A glutamate set in a helix, with an arginine one turn away, marks this site on a GIY-YIG nuclease family protein from Ruminococcus. Around it lie glutamines and hydrophobic side chains, and the binder facing them is an antibody Fv.

The target, possibly one domain of the protein: MAYYIYVLRCKGDTLYTGITPDLRRRMRQHCGQLAGGAKYTHSHKPEALLRVWETVDHTAAARFECAFKQLTRIQKEQLLQIPEQWDAFLSLDAEPAAYAPIETLPLADYLRKSTPKKSD

The starting binder: VH: QVQLVESGGGVVQPGRSLRLSCAASGFTLKKHTMHWVRQTPDRGLEWVAIINSLFDTQFYADSVKGRFTISRDNYKNTLYLQMNSLRAEDTAVYFCARGDFKEAGALIMEYWGQGTLVTVSS VL: DIQMTQSPSTLSASVGDRVTITCRASQSVNSFLAWYQQKPGKAPKLLIYKASTLHTGVPSRFSGSGSGTEFTLTISGLQPDDFVTYYCLQLNNLPTFGQGTKVEIK

Structure prediction before any mutation:
Amino acid sequence: MAYYIYVLRCKGDTLYTGITPDLRRRMRQHCGQLAGGAKYTHSHKPEALLRVWETVDHTAAARFECAFKQLTRIQKEQLLQIPEQWDAFLSLDAEPAAYAPIETLPLADYLRKSTPKKSD
Amino acid sequence: QVQLVESGGGVVQPGRSLRLSCAASGFTLKKHTMHWVRQTPDRGLEWVAIINSLFDTQFYADSVKGRFTISRDNYKNTLYLQMNSLRAEDTAVYFCARGDFKEAGALIMEYWGQGTLVTVSS
Amino acid sequence: DIQMTQSPSTLSASVGDRVTITCRASQSVNSFLAWYQQKPGKAPKLLIYKASTLHTGVPSRFSGSGSGTEFTLTISGLQPDDFVTYYCLQLNNLPTFGQGTKVEIK
């Protein structure tokens, strides 16, 4: 089962990095549509989904997340602009194919639409 | 054709201010990370400031932090360097340069202007 | 900040010579190292990026090597136009240049 590393831009021009096996469910949690969101994103609302990488499992995702979090802000910004070059930024003992950037849809595309209930 | 043209250099006294301009043509300035770099004969090239395309965040060399401000006007397609509290060591030729992130390892300054001279002296 | 120490500061050589310029970083810059050439009165010109990738239009007598903290620029068979100044630049963090190497005719 695939695992994902994602980076959100949040209120206050901040970055939040996380991992999940289910990107759609996790985005809904961060945006308050499902229970289980992060404490940080509760007080710093997500504004955009910036980048997502796919990998094979939780352990691989956690390694990438840990390494990404150790980067300085300017290094994070550089990697986010050229996500396929992650191996130039991160010293992971892994082949370049171990982490694949995937198409990042607008954050709203991961969320449920509100449908008004009709009471006729 | 990508072109960058600096202007606004001149002779100023220490403690005064000066604003440099970098007019960009052949590309949209907002879509690219931009730098200011300065040069003296004795110190060579010194990076000064960056403005990031993704977030409009700015970073500065320690030697200018708190005194210089990088900014851009996307309507005029022009990059600026506001230089306050100028010192003699700020005397240099100032270049603007465009960063390019689309190629492998392309965190580089590929396109440069020809520079504008700033002289800070009494 | 990452400090770049470039050596030598000045290098004397003859047309046809092979020369090597070295840059050392105070901490790892991975492969985020570029080499620039600068002729007097002109803006710097990119030669090599990502430590060893030759920029489009640059003659093959230029080559780069290294990773992490130690990098070299090699010019094999110096030409008259090569007697100018060279700089390394790291872009792994806030950009920093080496001090430069002036290549002079012997």
């Amino acid at each position: 089962m695939a695992y994902y590393i994602y980076v959100l831009r949040c209120k206050g021009d901040t970055l939040y990095t996380g991992i999940t096996p289910d990107l759609r469910r996790r985005m809904r949690q961060h945006c308050g549509q499902l229970a289980g969101g992060a404490k940080y994103t509760h007080s710093h609302k997500p504004e955009a989904l910036l980048r997502v990488w796919e990998t094979v499992d939780h352990t691989a995702a956690a390694r990438f997340e840990c390494a990404f979090k150790q980067l300085t802000r300017i290094q994070k910004e550089q990697l986010l602009q050229i996500p396929e070059q992650w191996d130039a930024f991160l010293s992971l003992d892994a082949e370049p194919a171990a982490y694949a950037p995937i198409e990042t849809l607008p954050l709203a595309d991961y969320l449920r639409k509100s449908t008004p209930k009709k009471s006729d | 054709q990508v072109q960058l043209v600096e202007s606004g250099g001149g002779v100023v006294q220490p403690g005064r201010s000066l604003r440099l301009s970098c007019a960009a043509s052949g590309f949209t300035l907002k879509k690219h990370t931009m730098h200011w770099v300065r040069q003296t004969p004795d110190r060579g090239l010194e990076w000064v400031a960056i403005i990031n395309s993704l977030f409009d965040t700015q970073f500065y060399a320690d030697s200018v932090k708190g005194r210089f401000t990088i900014s851009r006007d996307n309507y005029k397609n022009t990059l600026y360097l506001q230089m306050n509290s100028l010192r003699a060591e700020d005397t240099a030729v100032y270049f603007c340069a465009r960063g390019d992130f689309k190629e492998a390892g392309a965190l580089i300054m590929e396109y440069w202007g020809q520079g504008t001279l700033v002289t800070v002296s009494s | 900040d990452i400090q770049m120490t470039q050596s030598p500061s000045t290098l004397s050589a003859s047309v046809g010579d092979r020369v090597t310029i070295t840059c050392r970083a105070s901490q790892s810059v991975n492969s985020f190292l570029a080499w620039y050439q600068q002729k007097p009165g002109k803006a710097p010109k990119l030669l090599i990026y990502k430590a060893s990738t030759l920029h489009t239009g640059v003659p093959s007598r230029f080559s780069g090597s290294g990773s992490g903290t130690e990098f070299t620029l090699t010019i094999s068979g110096l030409q008259p136009d090569d007697f100018v100044t060279y700089y390394c630049l790291q872009l792994n963090n806030l950009p920093t240049f080496g001090q430069g190497t002036k290549v002079e005719i012997k």

All structures and outcomes here are unverified predictions from a structural model. Numbering runs sequentially along each chain. Each mutant is built on and compared with the template, the best design so far.

Is predicted binding diminished by heavy-chain p.Thr57Lys, in CDR-H2, where the threonine hydrogen-bonds to and rests against that glutamate, target Glu77?

Yes, it is diminished. Lysine forms a salt bridge with target Asp13, but gives up the Glu77 hydrogen bond and brings its positive charge near target Arg73. The new ion pair apparently cannot repay those costs.

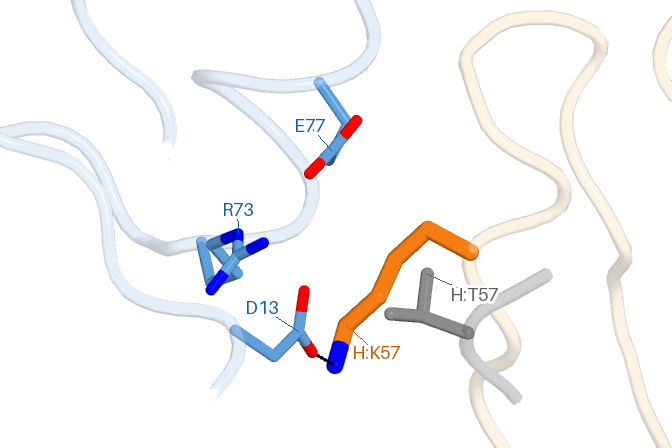
Heavy-chain p.Thr57Lys with target Asp13, Arg73 and Glu77; close-ups show old side chains in gray, new ones in orange and target residues in blue. In every panel, a dashed line is a polar contact in that particular model; the description keeps to bonds found in a majority of the models.

Could you tell me whether heavy-chain p.Thr57Asn with light-chain p.Phe32Met + p.Leu91Thr improves predicted affinity? Thr57 bonds to target Glu77, Phe32 lies against target Ala88 and Phe89, and Leu91 grazes target Gln78.

No, predicted affinity drops sharply. The model cannot place this mutant reliably, so there are no new contacts to read. Losing both a hydroxyl and an aromatic ring may matter, but no single mutation can be blamed.

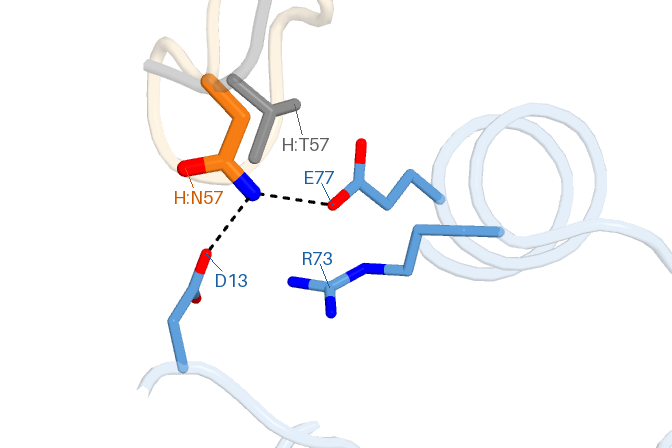
Heavy-chain p.Thr57Asn with target Asp13, Arg73 and Glu77.

I'm deciding whether to order heavy-chain p.Asn52Thr + p.Leu107Ile. Asn52 hydrogen-bonds to target Glu77, while Leu107, in CDR-H3, sits against target Gln78 and Phe89. Is it predicted to bind better or worse?

Better, and it becomes the template. Thr52 keeps the Glu77 bond, and Ile107 meets target Gln78 and Ile82. Both new side chains are beta-branched and may hold similar contacts more rigidly, though their contributions cannot be separated.

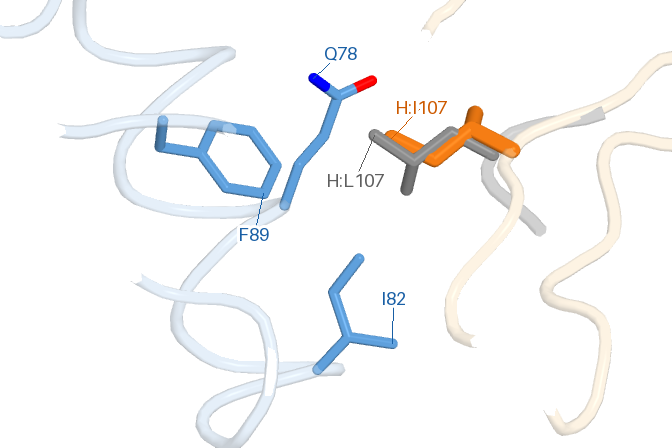
Heavy-chain p.Leu107Ile with target Gln78, Ile82 and Phe89.

Is modelled binding diminished by heavy-chain p.Leu54Phe + p.Phe55Leu + p.Phe101Pro? Leu54 touches target Gln81; Phe55 touches target Arg9, Leu50 and Glu77; and Phe101 covers target Gln81 and Ile82.

No, it is about the same, and the template stays. Phe54 spreads over target Leu50, Arg51, Leu80 and Gln81, Leu55 keeps Leu50 and Glu77, and Pro101 only brushes Ile82. Gains in CDR-H2 may offset losses in CDR-H3.

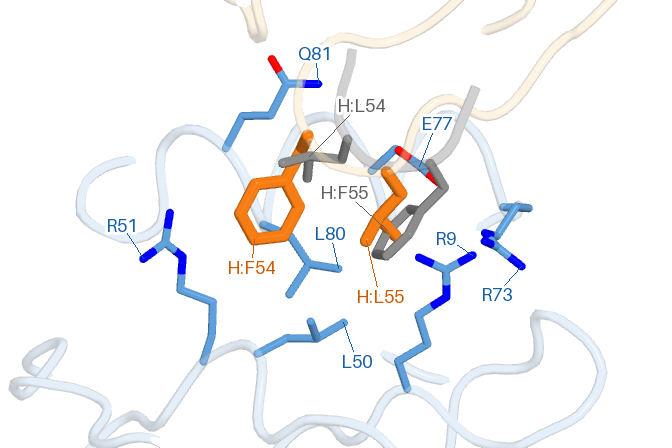
Heavy-chain p.Leu54Phe + p.Phe55Leu with target Arg9, Leu50, Arg51, Arg73, Glu77, Leu80 and Gln81.

Would heavy-chain p.Ile107Met with light-chain p.Asn92Gln + p.Leu94Phe improve computed affinity? Ile107 contacts target Gln78 and Ile82. In CDR-L3, Asn92 hydrogen-bonds to target Gln75 and Gln78, and Leu94 leans on target Ile74.

No, computed affinity falls steeply, and no dependable binding arrangement emerges. All three replacements reach farther than the originals, so crowding is plausible, but there are no contacts to confirm it.

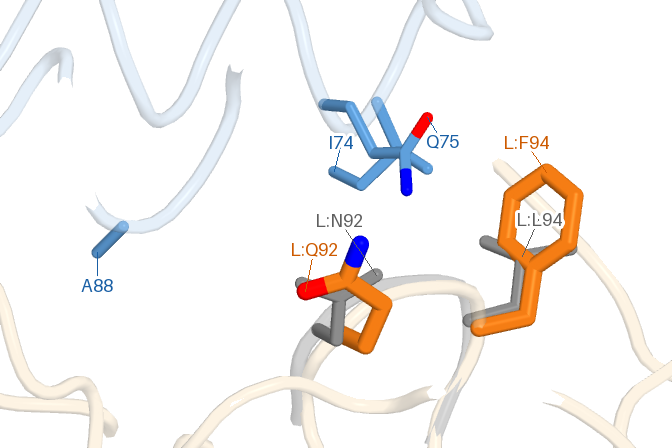
Light-chain p.Asn92Gln + p.Leu94Phe, overlaid on the template's pose, with target Ile74, Gln75 and Ala88.

Should I expect better or worse binding from heavy-chain p.Thr57Ser with light-chain p.Asn30Lys + p.Asn92Gly? Thr57 bonds to target Glu77, Asn30 to the backbone of target Ala88, and Asn92 to target Gln75 and Gln78.

Neither; the prediction is about level, so the template stands. Ser57 keeps the Glu77 bond, Lys30 bonds to the backbone of target Phe89, and Gly92 holds Gln75 through its own backbone. Serine probably serves because it preserves the hydroxyl.

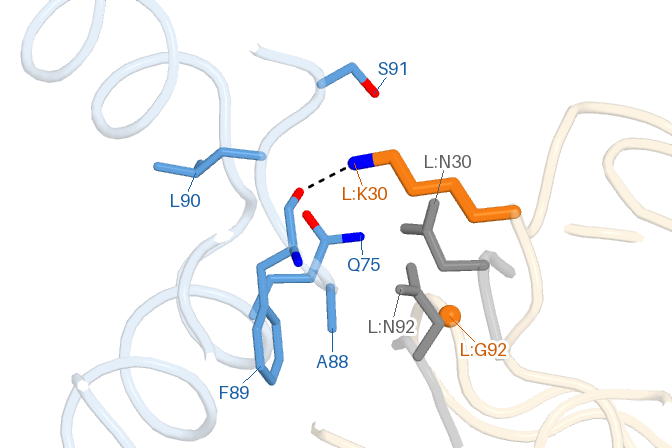
Light-chain p.Asn30Lys + p.Asn92Gly with target Gln75, Ala88, Phe89, Leu90 and Ser91.

Is predicted binding diminished by heavy-chain p.Phe55Leu alone, which replaces the ring lying against target Arg9, Leu50 and Glu77?

No, it is enhanced, and this mutation joins the template. Leucine keeps all three partners, while heavy-chain Thr57 gains a hydrogen bond to target Arg73 and heavy-chain Phe101 reaches target Gln78. The smaller hydrophobic side chain may let the loops settle more closely.

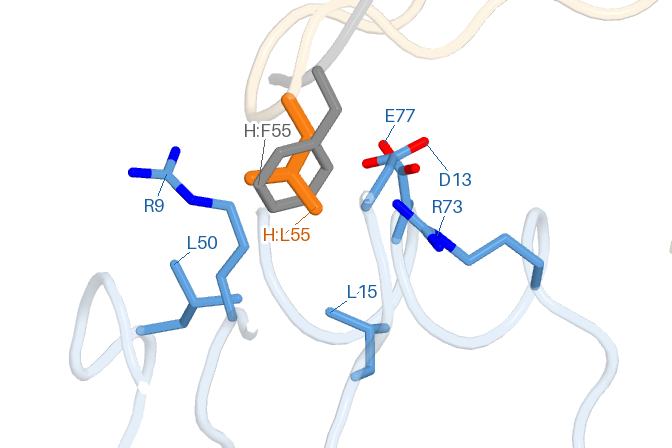
Heavy-chain p.Phe55Leu with target Arg9, Asp13, Leu15, Leu50, Arg73 and Glu77.

I'd be obliged to know whether heavy-chain p.Ala106Leu improves modelled affinity. This CDR-H3 alanine makes only glancing contact with target Gln85.

No, modelled affinity drops greatly. Leu106 reaches target Gln78, but heavy-chain Phe101 loses target Gln78 and Gln81, and heavy-chain Ile107 loses target Phe89. The added bulk seems to displace more useful neighbors.

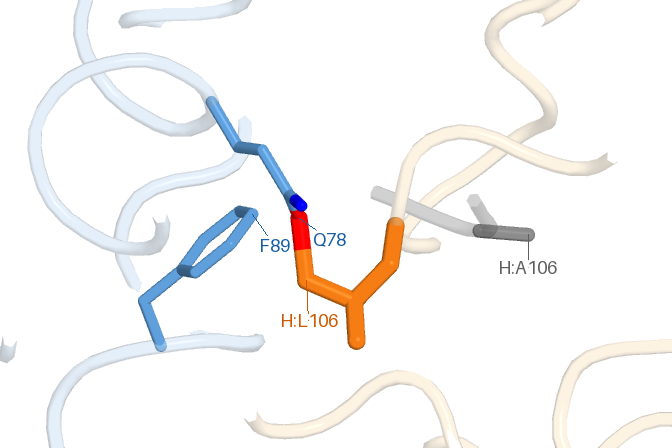
Heavy-chain p.Ala106Leu, with the old binder overlaid on the new pose, beside target Gln78 and Phe89.

I'm considering heavy-chain p.Asp56Gly + p.Ala104Gly. Asp56 has no lasting target contact, and the Ala104 backbone hydrogen-bonds to target Gln85. Is the predicted binding better or worse?

It is about the same, and the template is unchanged. Gly56 stays clear of the target, while Gly104 loses the bond and merely skims target Gln85 and Ala88. That bond appears dispensable.

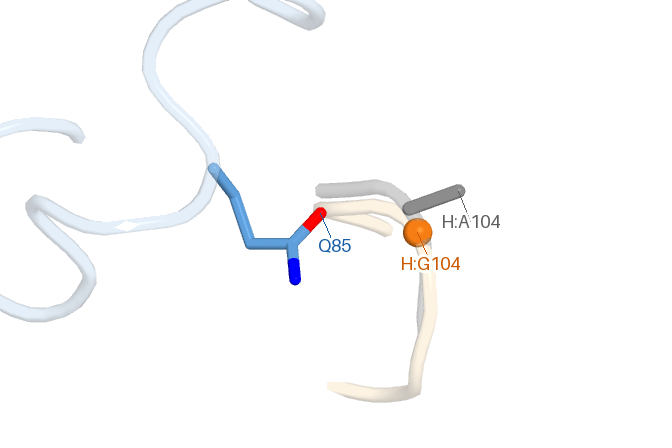
Heavy-chain p.Ala104Gly with target Gln85.

Is computed binding diminished by heavy-chain p.Leu55Glu + p.Phe101Tyr? Leu55 nestles against target Arg9, Leu50 and Glu77, and Phe101 against target Gln78, Gln81 and Ile82.

Yes, severely. Glu55 forms a salt bridge with Arg9, but leaves Leu50 and approaches the like charge of target Asp13. Tyr101 loses Gln78. Putting a charge into a hydrophobic contact is a likely cost, though the tyrosine may share the blame.

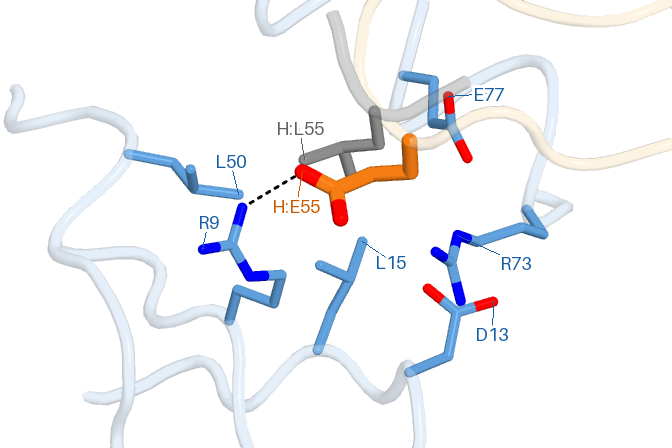
Heavy-chain p.Leu55Glu with target Arg9, Asp13, Leu15, Leu50, Arg73 and Glu77.

Could you say whether light-chain p.Asn92Gly alone improves predicted affinity? In this template, the asparagine's backbone hydrogen-bonds to target Gln75.

No, predicted affinity is steady, and the template keeps asparagine. Glycine makes the same backbone bond, which suggests that the side chain adds little.

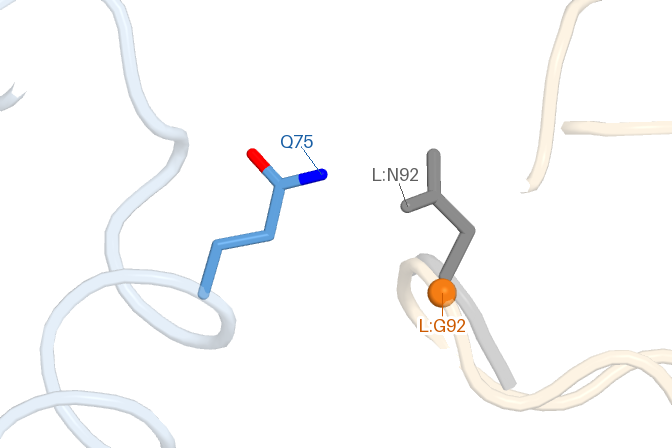
Light-chain p.Asn92Gly with target Gln75.

Before I order heavy-chain p.Ile107Ser, is it expected to bind better or worse? The isoleucine now rests on target Gln78 and Phe89.

Worse; expected binding drops. Serine finds no stable contact, and the backbone bond from heavy-chain Gly105 to target Gln85 also disappears. A small polar residue probably cannot fill the space beside Phe89 or brace the loop.

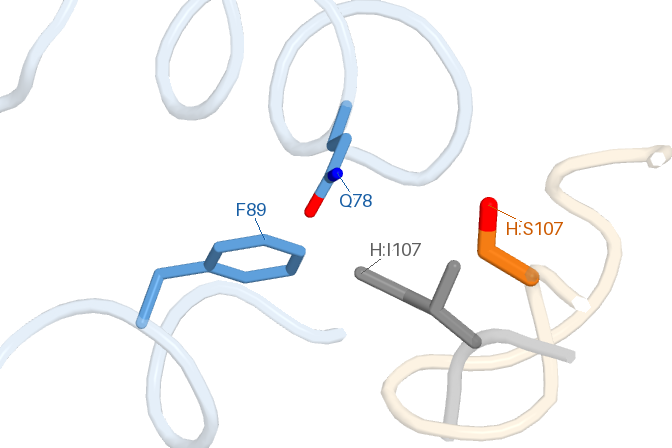
Heavy-chain p.Ile107Ser with target Gln78 and Phe89.

Is modelled binding diminished by heavy-chain p.His32Tyr + p.Ala106Leu with light-chain p.Asn92Gly? His32, in CDR-H1, has no regular target partner, Ala106 grazes target Gln85, and the Asn92 backbone bonds to target Gln75.

Yes, it is diminished. Neither Tyr32 nor Leu106 engages the target steadily, Gly92 keeps its bond, and heavy-chain Ile107 again loses target Phe89. Leu106 is the likely cause, given its effect alone, although the contacts do not explain why this drop is smaller.

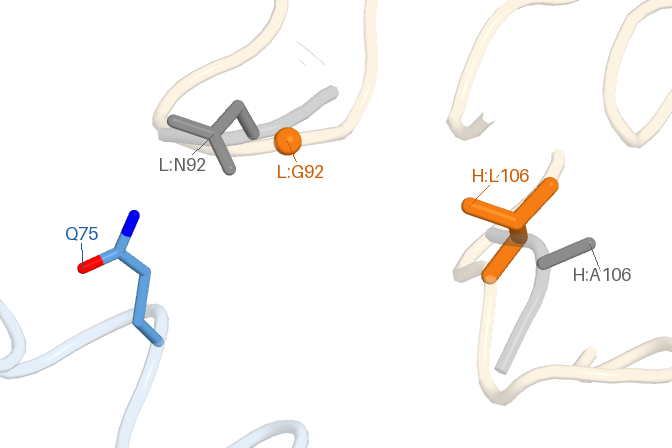
Light-chain p.Asn92Gly and heavy-chain p.Ala106Leu, with target Gln75.

I'd be grateful to learn whether heavy-chain p.Phe59Ser + p.Ile107Gly improves computed affinity. Phe59 covers target Arg73 and Ile74, and Ile107 meets target Gln78 and Phe89.

No, computed affinity drops a long way. Ser59 scarcely reaches Ile74, Gly107 holds nothing consistently, and heavy-chain Leu55 shifts from target Leu50 to Leu15. Removing two hydrophobic supports together probably loosens the whole fit.

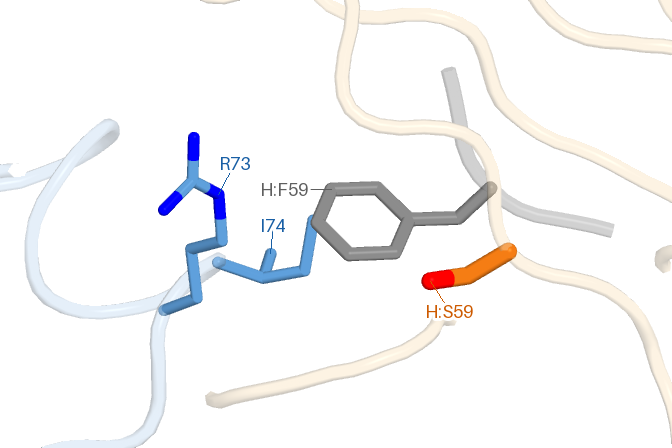
Heavy-chain p.Phe59Ser with target Arg73 and Ile74.

I'm weighing heavy-chain p.Phe101Met + p.Gly105Gln with light-chain p.Leu94Tyr. Phe101 touches target Gln78, Gln81 and Ile82, the Gly105 backbone bonds to target Gln85, and Leu94 touches target Ile74. Is binding predicted to be better or worse?

Worse. Tyr94 keeps Ile74, but Met101 loses Gln78, Gln105 loses the Gln85 bond, and heavy-chain Ile107 leaves target Phe89. A disturbed CDR-H3 may be responsible, though no mutation is isolated.

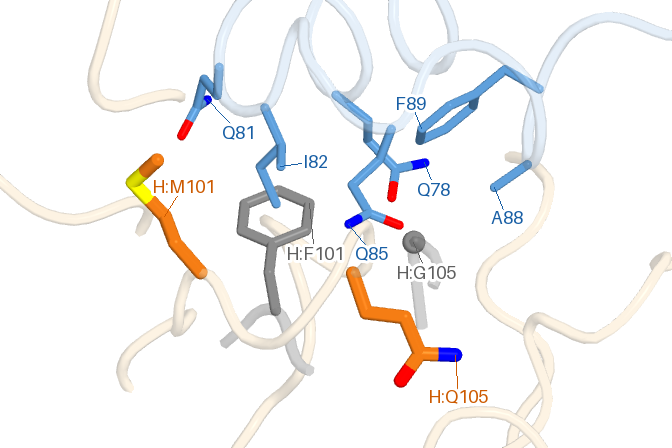
Heavy-chain p.Phe101Met + p.Gly105Gln with target Gln78, Gln81, Ile82, Gln85, Ala88 and Phe89.

Is predicted binding diminished by heavy-chain p.Thr57Glu + p.Gly105Tyr? Thr57 hydrogen-bonds to both target Arg73 and Glu77, and the Gly105 backbone to target Gln85.

Yes, greatly. Glu57 forms a salt bridge with Arg73 but loses Glu77. Tyr105 keeps the backbone bond and lies against Gln85, yet heavy-chain Leu55 and Ile107 lose target Leu50 and Phe89, respectively. Either mutation could be at fault, but a hydroxyl at position 57 can serve both oppositely charged partners, which a carboxylate cannot readily do.

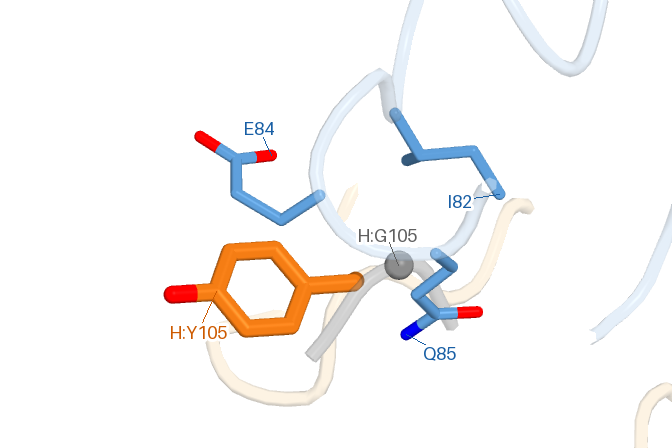
Heavy-chain p.Gly105Tyr, with the old binder overlaid on the new pose, beside target Ile82, Glu84 and Gln85.

Could you tell me whether heavy-chain p.Thr33Asp + p.Ala104Gly with light-chain p.Ser31Lys improves modelled affinity? Thr33, in CDR-H1, brushes target Gln81, the Ala104 backbone bonds to target Gln85, and Ser31 has no settled target contact.

Yes, modelled affinity improves, and all three are carried forward. Asp33 hydrogen-bonds to Gln81, while heavy-chain Ser53 loses its bond there. Gly104 only skims target Gln85 and Ala88, and Lys31 finds no steady partner. A carboxylate is a good acceptor for a glutamine amide, so Asp33 is a plausible contributor, but it is never tested alone.

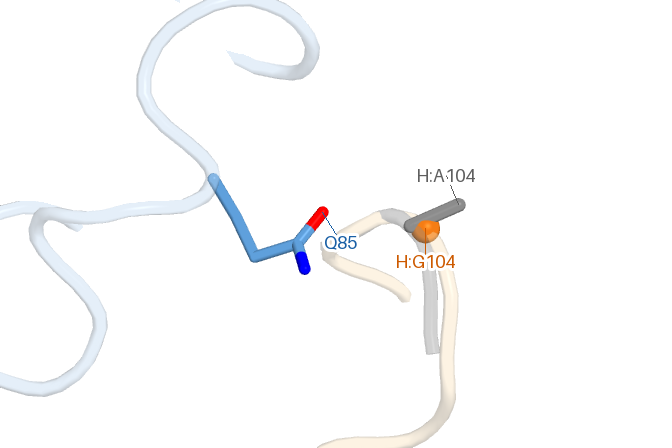
Heavy-chain p.Ala104Gly with target Gln85.

This mutant is the best design overall, predicted to bind far better than the start and modelled with a confident interface. It carries heavy-chain p.Thr33Asp + p.Asn52Thr + p.Phe55Leu + p.Ala104Gly + p.Leu107Ile and light-chain p.Ser31Lys.

Its sequence: VH: QVQLVESGGGVVQPGRSLRLSCAASGFTLKKHDMHWVRQTPDRGLEWVAIITSLLDTQFYADSVKGRFTISRDNYKNTLYLQMNSLRAEDTAVYFCARGDFKEGGAIIMEYWGQGTLVTVSS VL: DIQMTQSPSTLSASVGDRVTITCRASQSVNKFLAWYQQKPGKAPKLLIYKASTLHTGVPSRFSGSGSGTEFTLTISGLQPDDFVTYYCLQLNNLPTFGQGTKVEIK

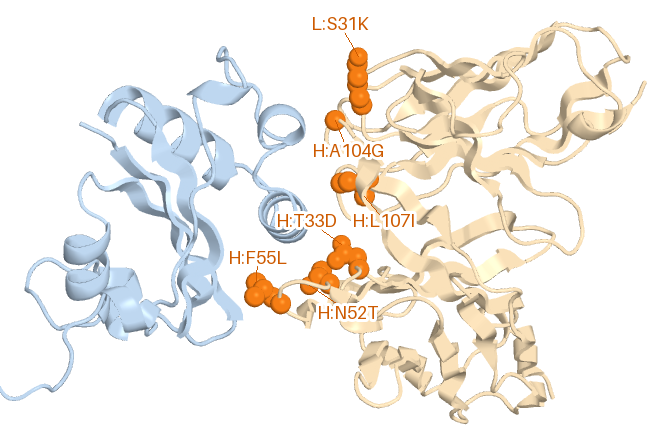
The whole final complex, with the target in pale blue, the binder in pale orange and side chains that differ from the start as orange spheres.

What does this target want from a binder?

The predictions favor short polar side chains along its helix: heavy-chain Thr52 and a hydroxyl at heavy-chain 57 for target Glu77, and possibly heavy-chain Asp33 for target Gln81. Around these they favor well-fitted hydrophobic residues. On the heavy chain, that means leucine at 55 against target Leu50, Phe59 over target Arg73 and Ile74, Phe101 across target Gln78, Gln81 and Ile82, and Ile107 against target Gln78 and Phe89. Light-chain Phe32 and Leu94 cover target Phe89 and Ile74, though neither is tested alone, while light-chain 92 seems to need only its backbone.

The predictions argue against charges at heavy-chain 55 and 57, even where a salt bridge forms, against shrinking heavy-chain 107, and against added bulk at heavy-chain 106 and probably 105, where small residues seem to keep CDR-H3 seated.